Scientist: We have a nanobody designed against a bacterial acyl-CoA thioesterase.

Target: MGIVYHANYLKWLEIGRTELLREMGIVYVELEATGYNLPLTEVCCHYLAPARYDDFILVETGIDYLKRASIKFNYTIWDEKKEKALVEGYSIHAFTNNKGKMVRAPKEVVEKIKEYM

Starting nanobody: QVQLVESGGGSVQAGGSLRLSCAASGSISNFIAMAWFRQAPGKGREGVAVINMGTRYADAVKGRFTISQDNAKNTLYLQMNSLKPEDTAMYYCAAVFYFRKGATYWEPEGYRYWGQGTQVTVSS

Modelled complex:
């Protein structure tokens, strides 16, 4: 029985934040079409305990903060009974225009995120 | 946007077998969990089987039901053997990409995407 690769956790974090935003009505491809991007500027994963294939895990995703031109997501991956955190982490993303310049988060995006928070 | 469509339900006599299918409109490999739930008349939805990195089963179906998936066909299956009248219910396929705080894989509230259901009726 093998131990789960660290890269698998990063994939699950990305899927989690993408779907969290989609549930708020924020879709990456639509954001890009209106001239905005949300590139990753920082990611941190703290591997607290290993998971093995055939284990069960819960991937929790949330928003820590929204600043003028950035957003921070937080992540916790729990064991099956949600008694032990296996991974804790965060990612920070900047709002940029299509030329890569940092810009304010669009008003509509800010409003949607504030309704969630 | 994910769509799930169940099939394979029907009527069988006790002791019989059925295989349920749940076709997904997108890649099922990206879900953190997929599950079968069931709902008997007058009761709430209850978890039957869940697949994450491994599989888990409700006590009532252990040893009789097997959950599996075929990623190439984007399809989730439930093989149901040794069926009992108590297994009579509407069976639902469910899936989720991540869990909200407070959710568990055994509760309907933990799942974002649902099929329409397929009826299983087991006569004595």
């Amino acid at each position: 029985m093998g131990i789960v690769y660290h890269a698998n956790y990063l994939k699950w974090l990305e899927i989690g934040r993408t779907e969290l935003l989609r549930e708020m009505g924020i879709v990456y491809v639509e954001l890009e079409a209106t001239g905005y991007n949300l590139p990753l500027t920082e990611v941190c994963c703290h591997y607290l305990a290993p998971a093995r294939y055939d284990d069960f895990i819960l991937v929790e995703t949330g928003i820590d903060y929204l600043k003028r031109a950035s957003i921070k997501f937080n992540y916790t991956i729990w064991d099956e009974k949600k008694e032990k955190a296996l991974v804790e982490g965060y990612s920070i993303h900047a709002f940029t225009n299509n030329k890569g310049k940092m810009v304010r988060a669009p008003k509509e995006v800010v409003e949607k995120i504030k309704e969630y928070m | 946007q994910v769509q799930l469509v169940e099939s394979g339900g029907g009527s069988v006599q006790a002791g019989g077998s059925l295989r349920l299918s749940c076709a997904a409109s997108g890649s099922i490999s990206n879900f953190i969990a997929m599950a079968w739930f069931r709902q008997a008349p007058g009761k709430g939805r209850e978890g039957v089987a869940v697949i994450n990195m491994g599989t888990r089963y409700a006590d009532a179906v252990k040893g009789r039901f097997t959950i599996s998936q075929d990623n190439a066909k984007n399809t989730l299956y439930l093989q149901m053997n040794s069926l009992k009248p108590e297994d009579t219910a509407m069976y639902y396929c469910a899936a989720v990409f991540y869990f909200r705080k407070g959710a568990t894989y055994w509760e309907p509230e933990g799942y974002r995407y649902w099929g329409q259901g397929t009826q299983v009726t087991v006569s004595s």

How does it sit?

Colleague: All structures and outcomes here are computed, not measured. Numbering runs sequentially along each chain. The nanobody's CDR1 loop meets target Trp12 and Ile15, and CDR2 gathers around target Phe56. CDR3 spans the target helix carrying Glu19 and Glu23 and the strand around Val59.

Scientist: What do phenylalanine 97 to leucine and tyrosine 105 to proline do?

Colleague: That variant ranks lower than the start and has no reliable pose. In CDR3, Phe97 originally rests against target Ile15 and Glu19, while Tyr105 touches target Phe56 and hydrogen-bonds to Glu80. Both rings go, and proline may also distort the loop.

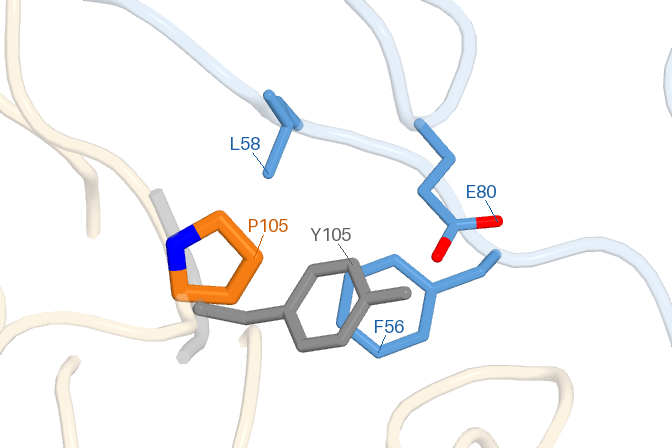
Tyrosine 105 to proline, with the old side chain gray, the new orange, and target Phe56, Leu58 and Glu80 blue. In every panel, a dashed line is a polar contact in that particular model; the text follows the consensus of the predictions, so the two can differ.

Scientist: Asparagine 52 to leucine, phenylalanine 97 to valine and tyrosine 98 to valine?

Colleague: This scores far below the start. Asn52 hydrogen-bonds to the target's Ile57 backbone, which a leucine side chain cannot do. Tyr98 lies along the target helix and bonds to Glu23, and valines are probably too short to replace the rings.

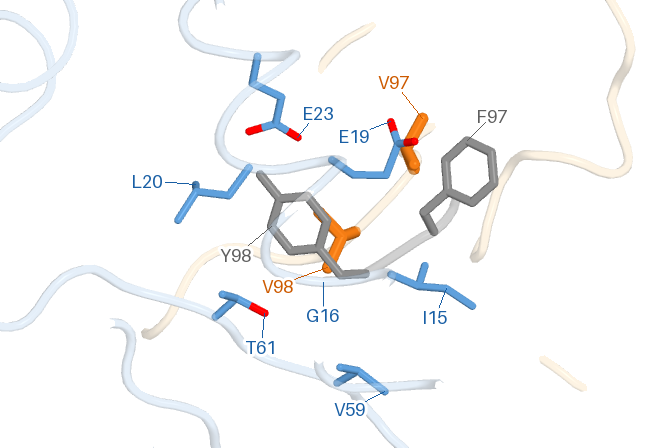
Phenylalanine 97 and tyrosine 98 to valine, beside target Ile15, Glu19 and Glu23.

Scientist: Asparagine 52 to glutamate with arginine 56 to alanine?

Colleague: It is a far poorer predicted binder than the start. Both original CDR2 residues touch target Phe56, and Arg56 forms a salt bridge with target Glu80. Removing positive charge and adding negative may suit this acidic region badly.

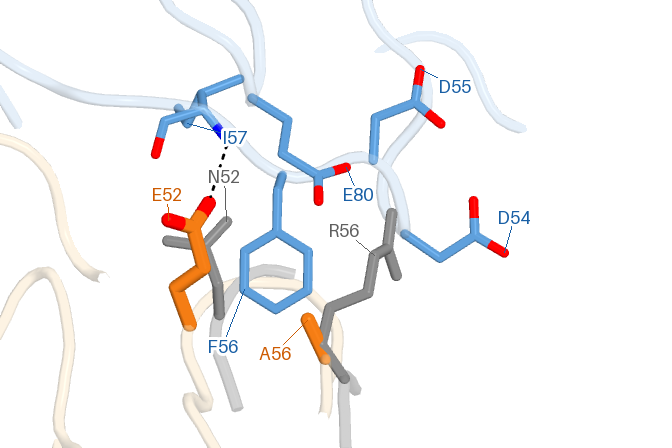
Asparagine 52 to glutamate and arginine 56 to alanine, near target Phe56 and Glu80.

Scientist: Arginine 56 to asparagine and phenylalanine 99 to methionine?

Colleague: The pair ranks lower than the start. Asparagine cannot keep that salt bridge, and flexible methionine may cover target Leu58 less well than Phe99 does.

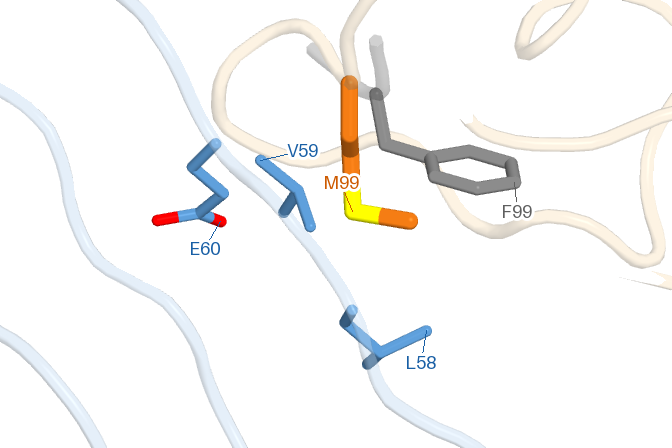
Phenylalanine 99 to methionine, beside target Leu58 and Val59.

Scientist: Asparagine 30 to serine, tyrosine 98 to phenylalanine and phenylalanine 99 to glutamate?

Colleague: They come out behind the start in the prediction. Serine may miss Asn30's hydrogen bond to target Lys11, Phe98 lacks the hydroxyl for target Glu23, and Glu99 would put charge beside the target's nonpolar Leu58.

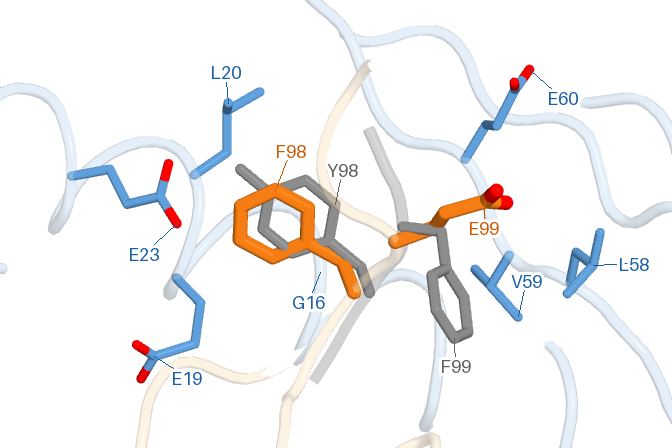
Tyrosine 98 to phenylalanine and phenylalanine 99 to glutamate, near target Glu23 and Leu58.

Scientist: Isoleucine 32 to leucine, arginine 56 to methionine, phenylalanine 97 to tyrosine and alanine 103 to glycine?

Colleague: This variant ranks higher and becomes the best design so far. Leu32 keeps contact with target Val59, Tyr97 preserves the helix packing, and Met56 touches target Phe56 and Glu80 without a salt bridge. CDR3 gains hydrogen bonds through its backbone: Gly103 to target Lys82, Gly102 to target Glu60, and Phe99 to target Thr61. Its Tyr105 switches from target Glu80 to the Ile57 backbone. Glycine may help the loop settle, but no substitution is isolated.

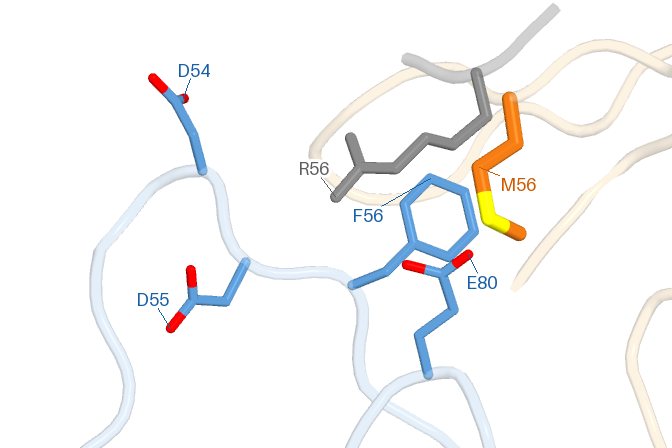
Arginine 56 to methionine, beside target Phe56 and Glu80.

Scientist: From there, asparagine 30 to glutamate, phenylalanine 99 to leucine, arginine 100 to asparagine and arginine 112 to histidine?

Colleague: That scores far below the best design so far. Both CDR3 arginines form salt bridges with target Glu23, so losing their charge is a plausible cause. Packing against target Ile15 and Leu58 may suffer too.

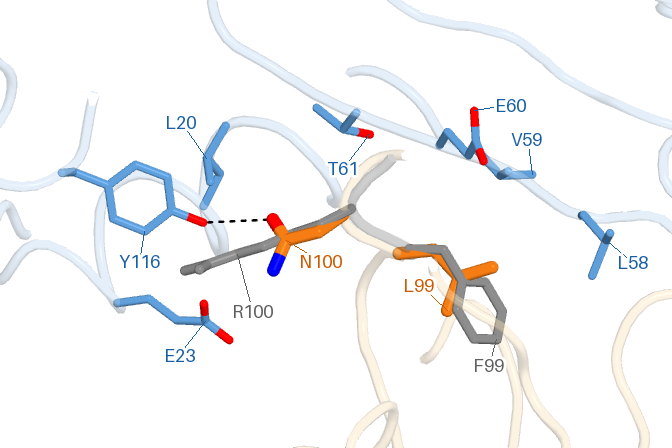
Phenylalanine 99 to leucine and arginine 100 to asparagine, near target Glu23, Leu58 and Tyr116.

Scientist: Tyrosine 98 to valine with tyrosine 105 to phenylalanine?

Colleague: The result is a much poorer predicted binder. Valine probably surrenders Tyr98's broad helix contact, while Phe105 has no hydroxyl to offer the target's Ile57 backbone.

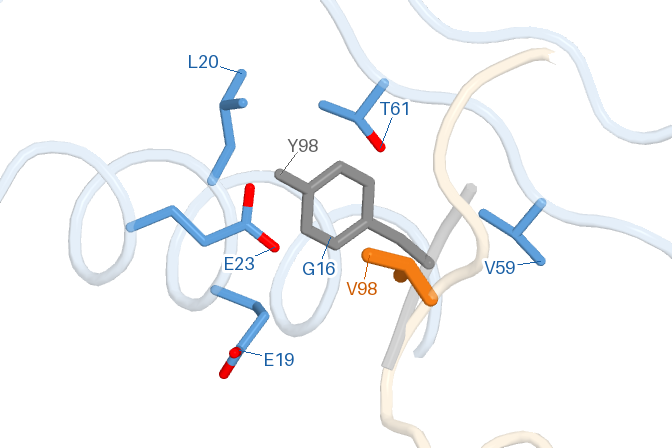
Tyrosine 98 to valine, beside target Gly16, Leu20 and Glu23.

Scientist: Lysine 101 to glutamate, tyrosine 105 to histidine and arginine 112 to lysine?

Colleague: Together they rank far lower. Lys101 only grazes target Glu60, but glutamate could be repelled there. Histidine may cover target Phe56, Ile57 and Leu58 less fully, and Lys112 keeps the charge for target Glu23 with less reach.

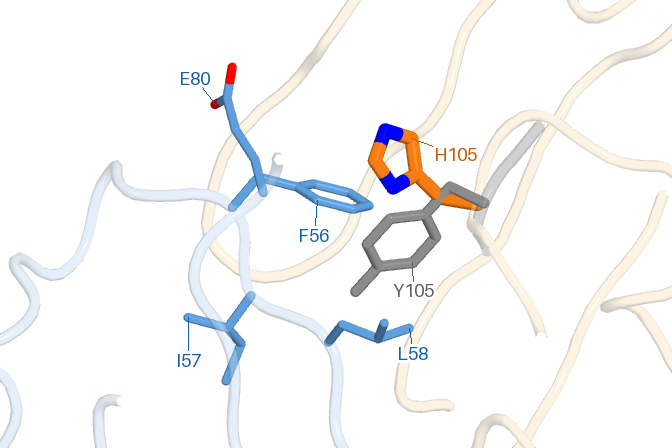
Tyrosine 105 to histidine, near target Phe56, Ile57 and Leu58.

Scientist: Asparagine 30 to tyrosine, methionine 53 to tyrosine and arginine 100 to asparagine?

Colleague: The prediction puts this far behind. Asn30 touches target Ile15 and Met53 touches target Ile57, where bulky rings might not fit. Arg100's salt bridge to target Glu23 is also forfeited.

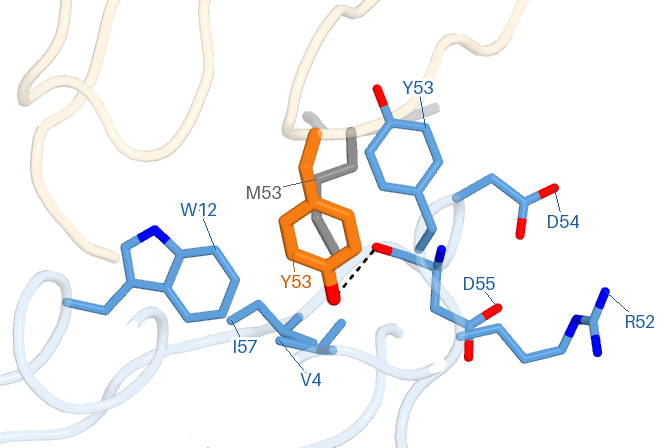
Methionine 53 to tyrosine, near target Trp12, Asp55 and Ile57.

Scientist: Valine 50 to leucine and methionine 56 to arginine?

Colleague: It ranks about level, so neither is kept. Leu50 touches target Phe56 as valine does. Arg56 restores the salt bridge to target Glu80, but the binder's Gly102 loses its bond to target Glu60, perhaps offsetting that.

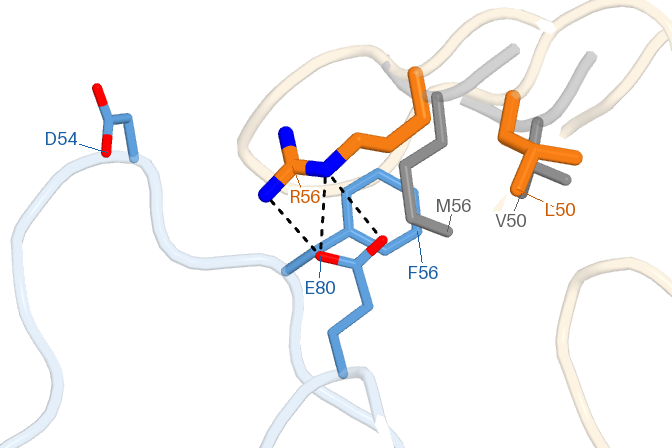
Valine 50 to leucine and methionine 56 to arginine, beside target Phe56 and Glu80.

Scientist: Tyrosine 97 to phenylalanine with tyrosine 98 to tryptophan?

Colleague: This scores far below the best design so far. Phe97 makes the same helix contacts in the starting design, so suspicion falls on Trp98, which is bulkier and lacks the hydroxyl for target Glu23. That remains an inference.

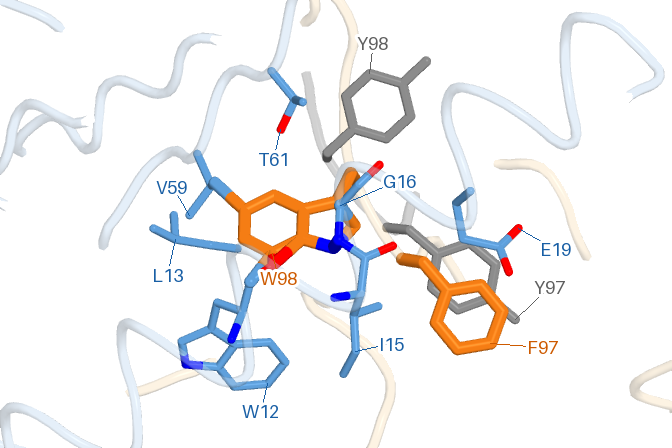
Tyrosine 97 to phenylalanine and tyrosine 98 to tryptophan, near target Ile15, Gly16 and Glu19.

Scientist: Phenylalanine 31 to leucine, leucine 32 to serine and glycine 103 to phenylalanine?

Colleague: They make a poorer predicted binder. In CDR1, Phe31 merely brushes target Trp12, while Leu32 gives target Val59 a nonpolar partner that serine probably cannot replace. Phe103 might disturb the backbone bond to target Lys82.

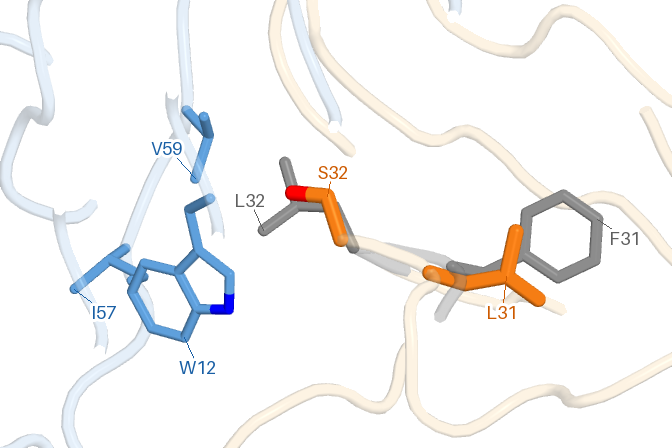
Phenylalanine 31 to leucine and leucine 32 to serine, near target Trp12 and Val59.

Scientist: Valine 50 to leucine, glycine 54 to aspartate and methionine 56 to arginine?

Colleague: This comes out far ahead in the prediction, and all three carry forward. The substitutions at 50 and 56 make little difference as a pair, so the binder's Asp54 is decisive in this setting. It rests against target Phe56, which glycine hardly reaches, while the binder's Arg56 again pairs with target Glu80. That added packing may help, though the contacts don't fully explain so large a gain.

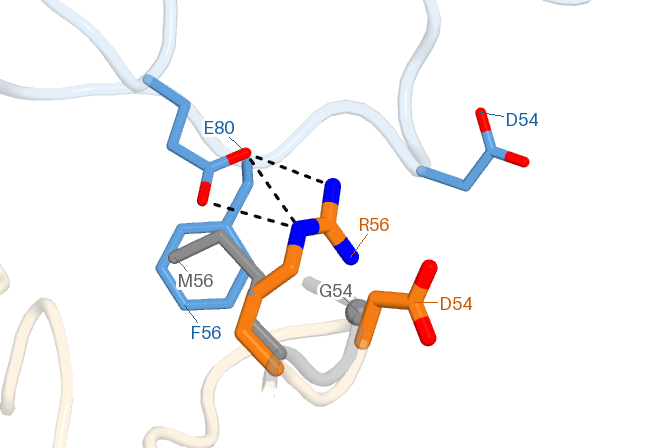
Glycine 54 to aspartate and methionine 56 to arginine, beside target Asp54, Phe56 and Glu80.

Scientist: Methionine 53 to histidine and tyrosine 113 to valine?

Colleague: The variant ranks higher, becoming the best design so far. Where Met53 only skims target Tyr53, histidine hydrogen-bonds to the backbone of target Tyr53 and Asp54. Val113 gives up tyrosine's bond to target Glu19, so the CDR2 gain plausibly outweighs that loss, although neither substitution appears alone.

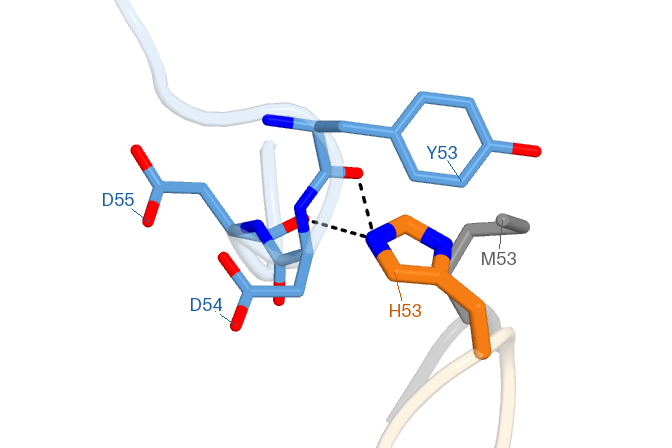
Methionine 53 to histidine, beside target Tyr53, Asp54 and Asp55.

Scientist: Leucine 32 to glutamate and tyrosine 97 to arginine?

Colleague: That ranks far lower, with no dependable placement. Leu32 now nestles against target Trp12, Leu58 and Val59, where burying a charge is probably costly. Arginine could pair with target Glu19 but sacrifices the ring against Ile15.

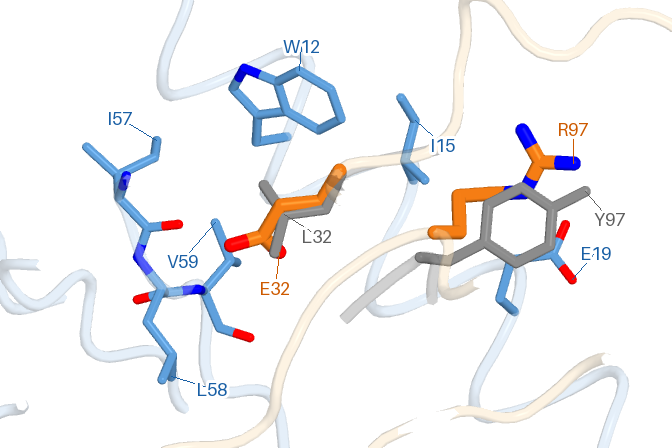
Leucine 32 to glutamate and tyrosine 97 to arginine, laid onto the earlier design's pose near target Trp12, Glu19 and Val59.

Scientist: Which design is best overall?

Colleague: The one that adds His53 and Val113, which ranks far higher than the start and has a confidently predicted interface.

Final nanobody: QVQLVESGGGSVQAGGSLRLSCAASGSISNFLAMAWFRQAPGKGREGVALINHDTRYADAVKGRFTISQDNAKNTLYLQMNSLKPEDTAMYYCAAVYYFRKGGTYWEPEGYRVWGQGTQVTVSS

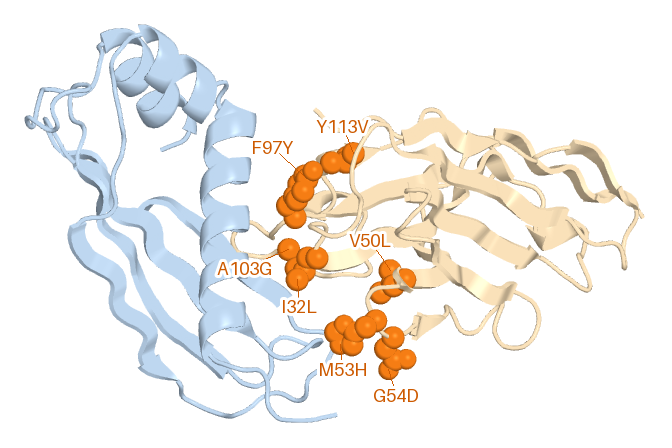
The whole final complex, with the target pale blue, the binder pale orange and side chains differing from the start as orange spheres.

Scientist: What does this target want from a binder?

Colleague: Along the target helix, the predictions favor a binder with an aromatic ring at 97, tyrosine at 98, and arginines at 100 and 112 facing target Glu23. Along the strand, they favor the binder's nonpolar Leu32, Phe99 with its backbone pairing, and Tyr105 with its hydroxyl, perhaps helped by flexible Gly103. In CDR2, they favor Leu50, Asn52, Asp54 and Arg56 around target Phe56, with the binder's His53 bonding to the neighboring backbone.

They disfavor variants that resize the binder's Tyr98, strip those CDR3 arginines, or put polar residues at 32. Those substitutions all come with others, so each warning is an inference.